Scientist: The target is a dynein light chain from Schistosomatidae: MANGMAIDKSRAVIDKSDMLPEMEDDAVYVAANAMEKHNIDMHIASYIKHEFDRKYKPTWNCIVGKNFGSFIHHDRGGFVSFRLNGLNVLLFKLG

The starting antibody Fv, numbered sequentially along each chain, is: VH: QVQLVQSGGEVKKPGASVKVSCKASGYTFTAHLMSWVRQAPGQGLEWMGWILPYTGKTNYEQKFQGRVTMTTDTSTGTAYMELRSLTSDDTAVYYCARRHYYDTSSSGFSIKEVWGQGTTVTVSS VL: DIQLTQSPDSLAVSLGERATINCKSSQSLLDSVSGLNYLAWYQQKPGQPPKLLIYWASNRASGVPDRFSGSGSGTDFTLTISSLQAEDVAVYYCQQKFGYTYTFGGGTKVDIK

Modelled complex:
């Protein structure tokens, strides 16, 4: 079920991050905007990924869902995992 | 049209505290990283700290640690900076600032930084 | 903490002439993941808050005239005003946003000669 009907931008929980503070803040901001505009997890992930490619150079990857495991490689400084509005967001750069 | 509107100037005695507010105006609320910067008369800009409104996470310049508390109320779009144990060295204009991203008509984007008008705090014996 | 050293402390430049301001960082401001240098330039006129001119070392902020340009990478950065105008009389600051503290340079006062 989509969580976009009641997005609360003030309740992000950072689970793990090696991003600079300004980039980490922007990841949450972009995700909040994505969730305001989209209800489907893949469309949310696509929005976030494309915004980060546009701002910080390709290539970014994003996974959005309620419950998933992950084990990935990422470029140093290019990783954040957080929860917002009942969704887990994994955003990382590799390549 | 987007503005950060700060609370009015204050005169304080040494040892007192001051709490400055900074409210976004002319917009739909956005909760982005907020910096606080001060400038003593005739001096340069001095960064005090930032707050991440989404998490409440803060980081303060070392000289202010233990004396400053930065908070936000995301429901009202207001940030606060409290500085305690004031001395005459704290006389300054205090600014809040945050950045704002916006799309250009060419499908690119640009950054604008919005600064409050400044709040003059005078600490006199 | 990352320290920023601006030079010169002040300069006087004839109208229409080029002004060059330098900022040197105690450590690299280049973020390898993004390829961006987290260095900004600000203009401040008396009685006003600072105005962002340049972000990420070389990108002009919205509404900033083309005569302002930023360059440099790593530890050495330059703000150039290609043709100084009367309204450009101000103090200019660099700021880094690479570390956890967002320190400013000491400022450079630009006047008309």
């Amino acid at each position: 079920m989509a969580n976009g009907m009641a997005i609360d931008k003030s309740r992000a929980v950072i689970d793990k991050s090696d991003m600079l503070p300004e980039m980490e803040d922007d990841a949450v901001y972009v995700a909040a905007n994505a969730m305001e505009k989209h209800n489907i997890d893949m469309h949310i992930a696509s929005y976030i990924k494309h915004e980060f490619d546009r701002k910080y150079k390709p290539t970014w990857n994003c996974i959005v869902g309620k419950n998933f495991g992950s084990f990935i490689h990422h470029d140093r400084g290019g990783f954040v995992s957080f929860r917002l509005n009942g969704l887990n967001v994994l955003l990382f750069k590799l390549g | 049209q987007v503005q950060l509107v700060q609370s009015g100037g204050e005169v304080k005695k040494p040892g007192a505290s001051v709490k400055v507010s900074c409210k976004a105006s002319g917009y739909t609320f956005t909760a982005h990283l907020m910096s606080w910067v001060r400038q003593a008369p005739g001096q340069g800009l001095e960064w005090m700290g930032w707050i991440l409104p989404y998490t409440g996470k803060t980081n303060y310049e070392q000289k202010f640690q233990g004396r400053v508390t930065m908070t936000t109320d995301t429901s009202t779009g207001t940030a606060y900076m409290e500085l305690r144990s004031l001395t005459s060295d704290d006389t300054a204009v205090y600014y809040c600032a945050r950045r704002h991203y916006y799309d250009t008509s060419s499908s690119g984007f640009s950054i604008k930084e919005v600064w409050g008008q400044g709040t003059t705090v005078t600490v006199s014996s | 903490d990352i320290q920023l050293t601006q030079s010169p402390d002040s300069l006087a430049v004839s109208l229409g002439e080029r002004a060059t301001i330098n900022c040197k960082s105690s450590q690299s401001l280049l973020d390898s993941v993004s390829g961006l240098n987290y260095l900004a330039w600000y203009q401040q006129k008396p009685g006003q808050p600072p105005k962002l001119l340049i972000y990420w070392a070389s990108n002009r902020a919205s509404g900033v005239p083309d005569r302002f340009s930023g360059s440099g990478s790593g530890t050495d950065f330059t703000l150039t005003i290609s043709s100084l105008q009367a309204e450009d009389v101000a103090v200019y600051y660099c700021q880094q946003k690479f570390g956890y503290t967002y320190t400013f340079g000491g400022g450079t006062k630009v006047d008309i000669k």

Colleague: All structures and binding changes here are computed predictions, not laboratory measurements.

Scientist: VL Ser34 rests on target Tyr56, while VL Tyr102 grazes target Pro21 and Glu22. Might VL S34T/Y102M be expected to bind more poorly?

Colleague: Yes, poorer binding is expected. The antibody docks differently, with Thr34 on target His43 and Met102 just reaching target Glu36. The starting antibody remains the working design.

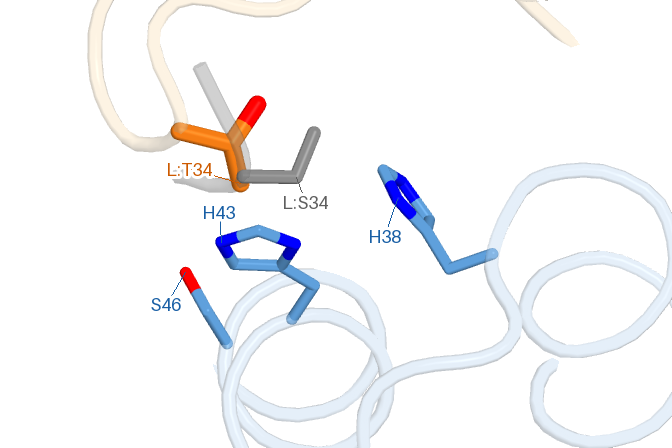
VL S34T near target His38, His43 and Ser46, with the old binder overlaid on the new pose (old side chain gray, new orange, target blue). In every panel, a dashed line is a polar contact in that particular model; some don't hold up in repeat predictions, and the text doesn't count them.

Scientist: Suppose someone swaps in VH G56L/Y101F. Gly56 has no stable contact, and Tyr101 lies against target Lys55. Is that an upgrade?

Colleague: Yes, a predicted upgrade, and this becomes the working design. Phe101 keeps that contact, while Leu56 reaches target Arg11. The added packing may help, though neither mutation is isolated.

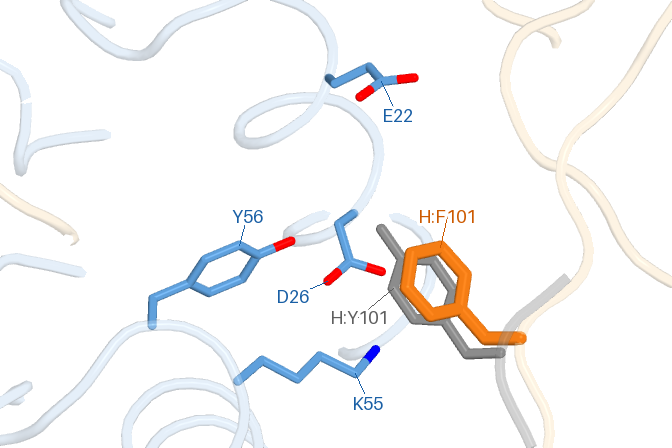
VH Y101F near target Glu22, Asp26, Lys55 and Tyr56.

Scientist: VH His32 sits against target Tyr29, and VL Gly35 brushes target Lys57. Does VH H32V/VL G35Y leave binding intact?

Colleague: No, it impairs predicted binding. Val32 only skims target Asp25 and Tyr29, and Tyr35 finds no lasting partner. The antibody shifts, losing the salt bridge from VL Lys97 to target Glu22, which may contribute.

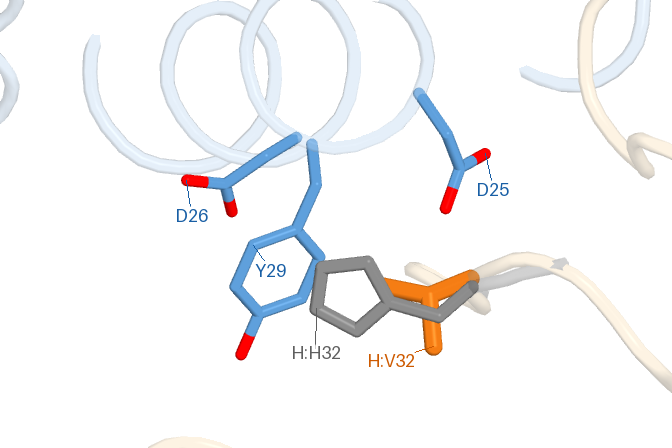
VH H32V near target Asp25, Asp26 and Tyr29.

Scientist: VH H32Y/L56G changes the residues touching target Tyr29 and Arg11. Which way does binding move?

Colleague: Downward, in the prediction. Tyr32 still meets target Tyr29, but Gly56 scarcely reaches target Arg11. Losing leucine's packing is a plausible cause.

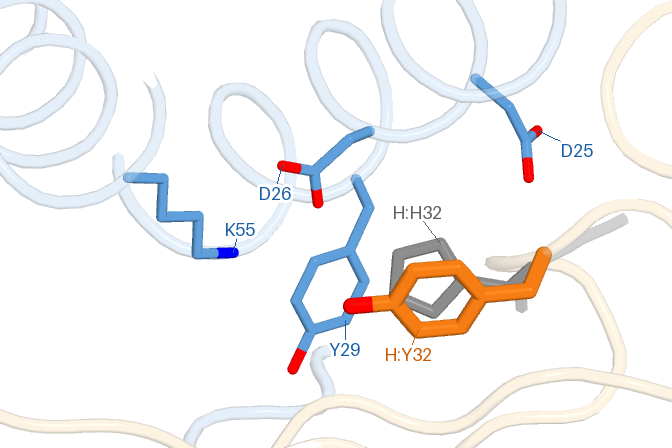
VH H32Y near target Asp25, Asp26, Tyr29 and Lys55.

Scientist: Might VH F101H/VL S34K bind more poorly? The old residues contact target Lys55 and Tyr56, respectively.

Colleague: Yes, far poorer binding is expected. In a different pose, His101 hydrogen-bonds to target Met35's backbone, and Lys34 to target Ser46. These more polar or charged replacements may fit the original site badly.

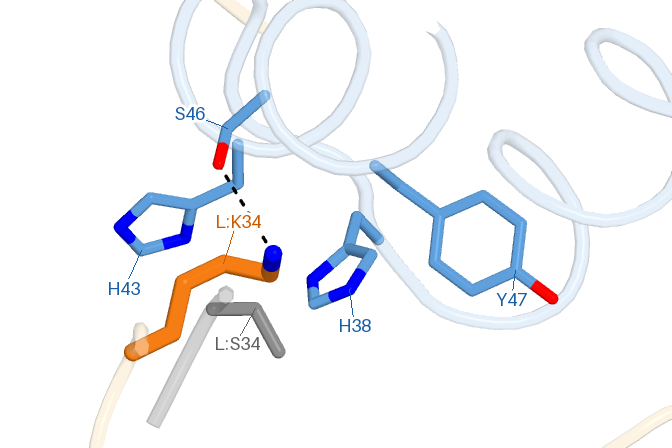
VL S34K near target His38, His43 and Ser46, with the old binder overlaid on the new pose.

Scientist: VH Phe101 touches target Lys55; VL Val33 nestles among target Met23, Trp60, Gly77, Gly78 and Lys93. Would VH F101R/VL V33M be an upgrade?

Colleague: No, a large predicted downgrade. The antibody relocates, pairing Arg101 with target Asp41 and Met33 with target His50. Arginine may be repelled by target Lys55, and methionine may overfill valine's niche.

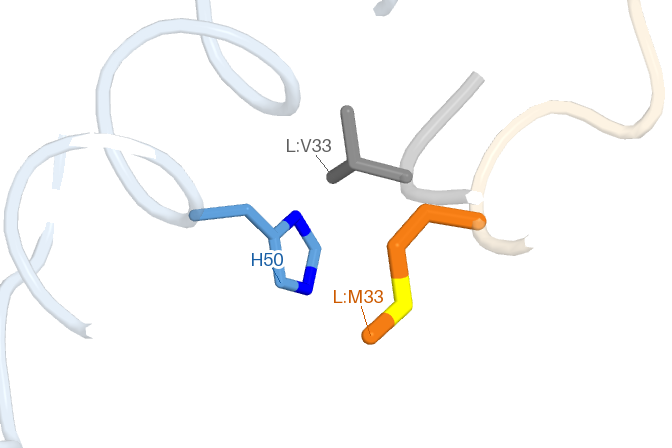
VL V33M near target His50, with the old binder overlaid on the new pose.

Scientist: VH Phe29 touches target Gly4, and VH His32 target Tyr29. Does VH F29S/H32Q leave binding intact?

Colleague: Yes, predicted binding is essentially untouched, and the working design stays. Ser29 loses its contact, but Gln32 retains target Tyr29 and hydrogen-bonds to target Asp26, perhaps compensating.

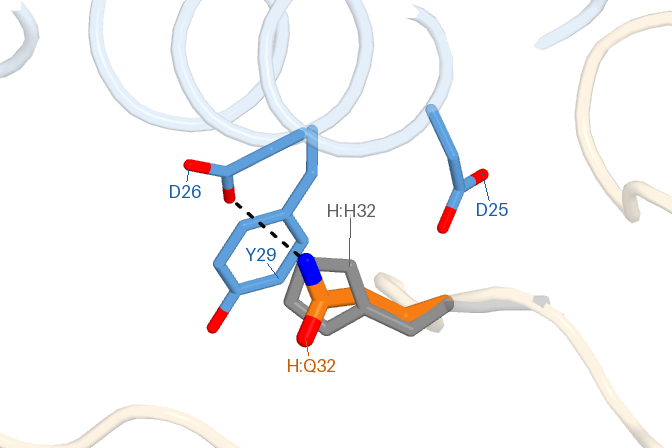
VH H32Q near target Asp25, Asp26 and Tyr29.

Scientist: In CDR-H3, Phe109 leans on target Arg54 and Lys55. Which direction does VH F109Y take binding?

Colleague: Downward: modelled binding deteriorates. Tyr109 keeps both partners, but the antibody shifts, separating VH Phe101 from target Lys55 and breaking VH Gly108's backbone hydrogen bond to target Arg54. The extra hydroxyl seems hard to accommodate.

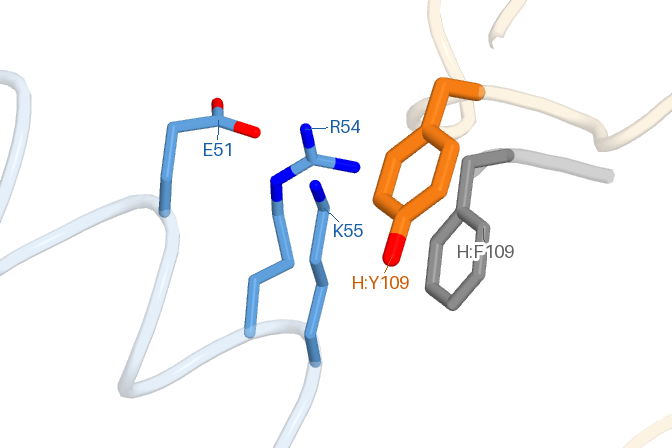
VH F109Y near target Glu51, Arg54 and Lys55.

Scientist: Might VL S34M alone, replacing the CDR-L1 serine against target Tyr56, bind more poorly?

Colleague: Yes, that is the prediction. Met34 lies on target His38, His43 and Ser46 in another pose. Threonine and lysine also accompany changed poses, suggesting that the original site needs something small here.

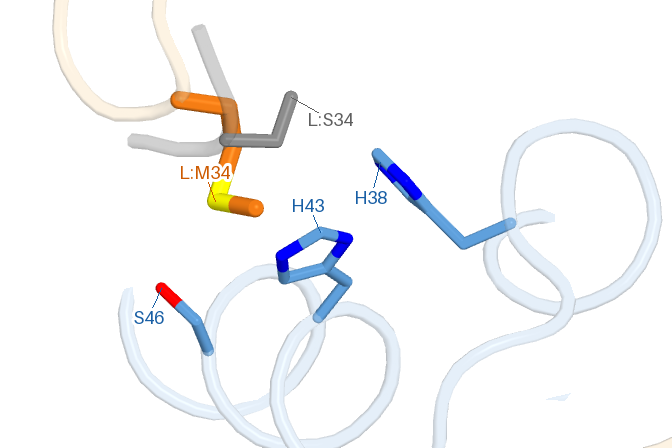
VL S34M near target His38, His43 and Ser46, with the old binder overlaid on the new pose.

Scientist: VH Gly108's backbone bonds to target Arg54, and VL Trp56 rests on target Tyr56. Would VH G108E/VL W56Y be an upgrade?

Colleague: No, the prediction is more of a wash, so neither is kept. Both new residues only graze those partners; the contacts don't explain why this costs so little.

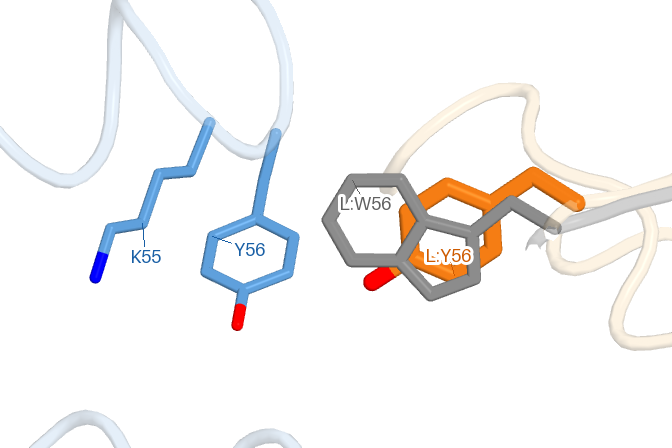
VL W56Y near target Lys55 and Tyr56.

Scientist: In CDR-L3, Gly99 and Tyr102 brush target Pro21, the tyrosine also target Glu22. Does VL G99I/Y102R leave binding intact?

Colleague: No, it severely impairs predicted binding, although Arg102 forms a salt bridge with target Glu22. Ile99 makes no consistent contact. The contacts leave this unexplained, but replacing glycine might strain the loop.

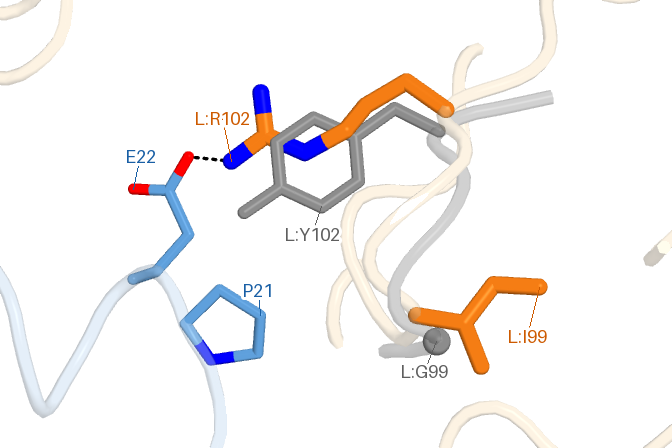
VL G99I/Y102R near target Pro21 and Glu22.

Scientist: VH Leu56 contacts target Arg11, and VL Tyr102 skims target Pro21 and Glu22. Which way does binding go with VH L56G/VL Y102L?

Colleague: Downward, as computed. Gly56 hardly reaches target Arg11, Leu102 has no stable partner, and VL Lys97 loses its salt bridge to target Glu22. Either mutation could be responsible.

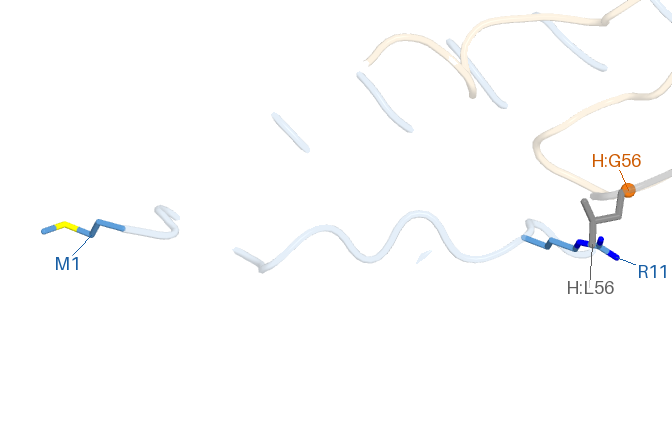
VH L56G near target Met1 and Arg11.

Scientist: VH Leu33's backbone hydrogen-bonds to target Asp25, and VH Arg99 forms a salt bridge with target Glu22. Might VH L33Y/R99K bind more poorly?

Colleague: No, it is predicted to bind better, and both join the working design. Those bonds persist, while Tyr33 packs against both acids and hydrogen-bonds to target Glu22, as VL Tyr102 now does. This network plausibly outweighs losing VL Lys97's salt bridge, though the mutations' effects can't be separated.

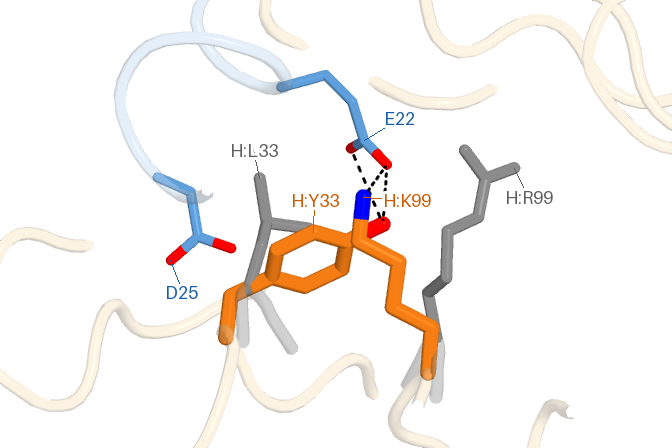
VH L33Y/R99K near target Glu22 and Asp25.

Scientist: Suppose someone swaps in VH F101M/F109I. Both phenylalanines touch target Lys55, and Phe109 also target Arg54. An upgrade?

Colleague: No, a steep predicted downgrade. Those contacts survive, but VH Phe29 and Thr30 lose their hold on target Ala32, Asn33 and Glu36. Flat, nonpolar rings may seat the antibody better against these long side chains.

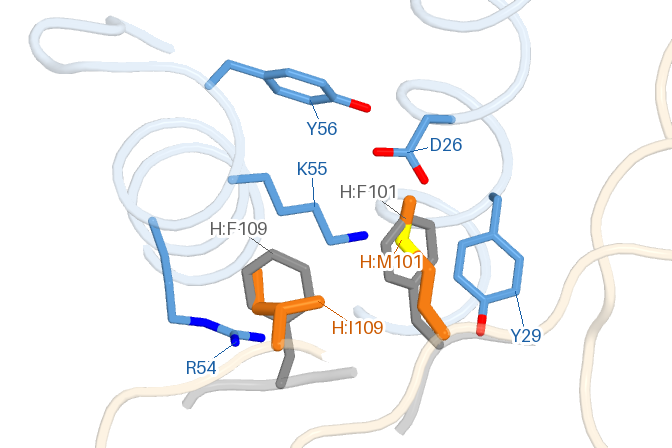
VH F101M/F109I near target Asp26, Arg54 and Lys55.

Scientist: VH Leu56 meets target Arg11, and VH Lys99 pairs with target Glu22. Does VH L56Y/K99F leave binding intact?

Colleague: No, modelled binding suffers greatly. Each ring touches the same partner, but the salt bridge disappears and the pose shifts. Removing the positive charge beside target Glu22 is a likely cost.

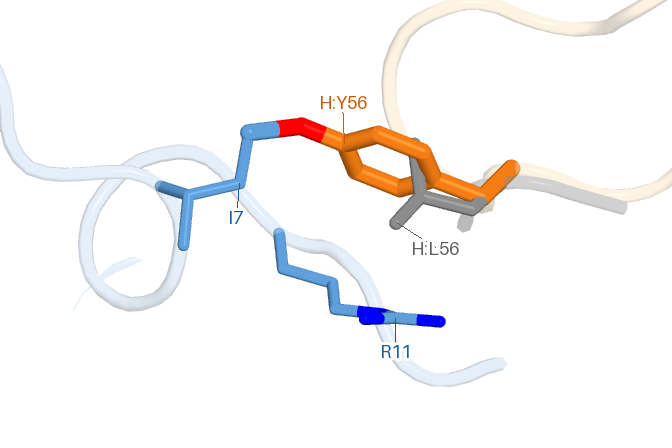
VH L56Y near target Ile7 and Arg11.

Scientist: In CDR-L1, Asp31 lies against target Leu20. Which way does VL D31Y move binding?

Colleague: Upward: predicted binding improves, and the mutation is kept. Tyr31 contacts target Leu20, Met23 and Gly77, hydrogen-bonding to the leucine and glycine backbones. A hydroxyl-tipped ring probably suits this largely nonpolar patch better than a charge.

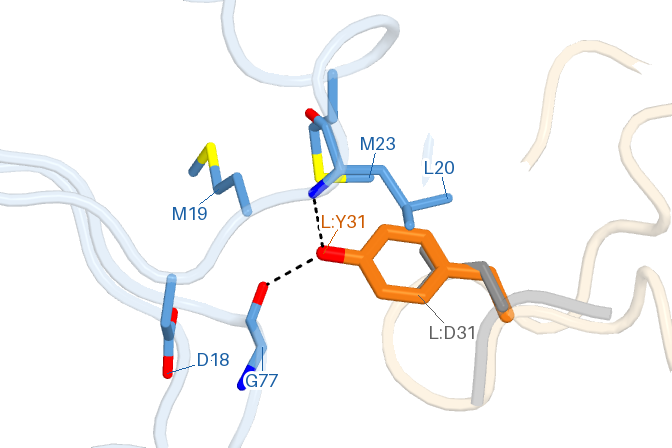
VL D31Y near target Leu20, Met23 and Gly77.

Scientist: Which design is best overall?

Colleague: The one with VH L33Y/G56L/R99K/Y101F and VL D31Y, which has a confidently modelled interface and is predicted to bind far better than the start: VH: QVQLVQSGGEVKKPGASVKVSCKASGYTFTAHYMSWVRQAPGQGLEWMGWILPYTLKTNYEQKFQGRVTMTTDTSTGTAYMELRSLTSDDTAVYYCARKHFYDTSSSGFSIKEVWGQGTTVTVSS VL: DIQLTQSPDSLAVSLGERATINCKSSQSLLYSVSGLNYLAWYQQKPGQPPKLLIYWASNRASGVPDRFSGSGSGTDFTLTISSLQAEDVAVYYCQQKFGYTYTFGGGTKVDIK

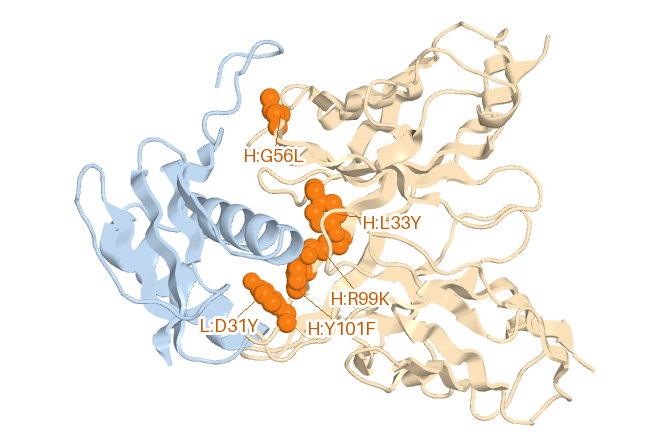
The final complex, with the target pale blue, the binder pale orange and mutated side chains as orange spheres.

Scientist: What does this target want from a binder?

Colleague: The predictions favor positive charge at VH 99 and tyrosines at VH 33 and VL 102 around target Glu22. They favor phenylalanines at VH 101 and 109 by target Arg54 and Lys55, leucine at VH 56 against target Arg11, and tyrosine at VL 31 by target Leu20, with compact valine and serine at VL 33 and 34.

They argue against enlarging VL Ser34 or adding a hydroxyl to VH Phe109. Those warnings and VL Tyr31's benefit rest on single mutations. The other preferences, including keeping VH 99 charged and VL 99 glycine, come from paired mutations and are less certain.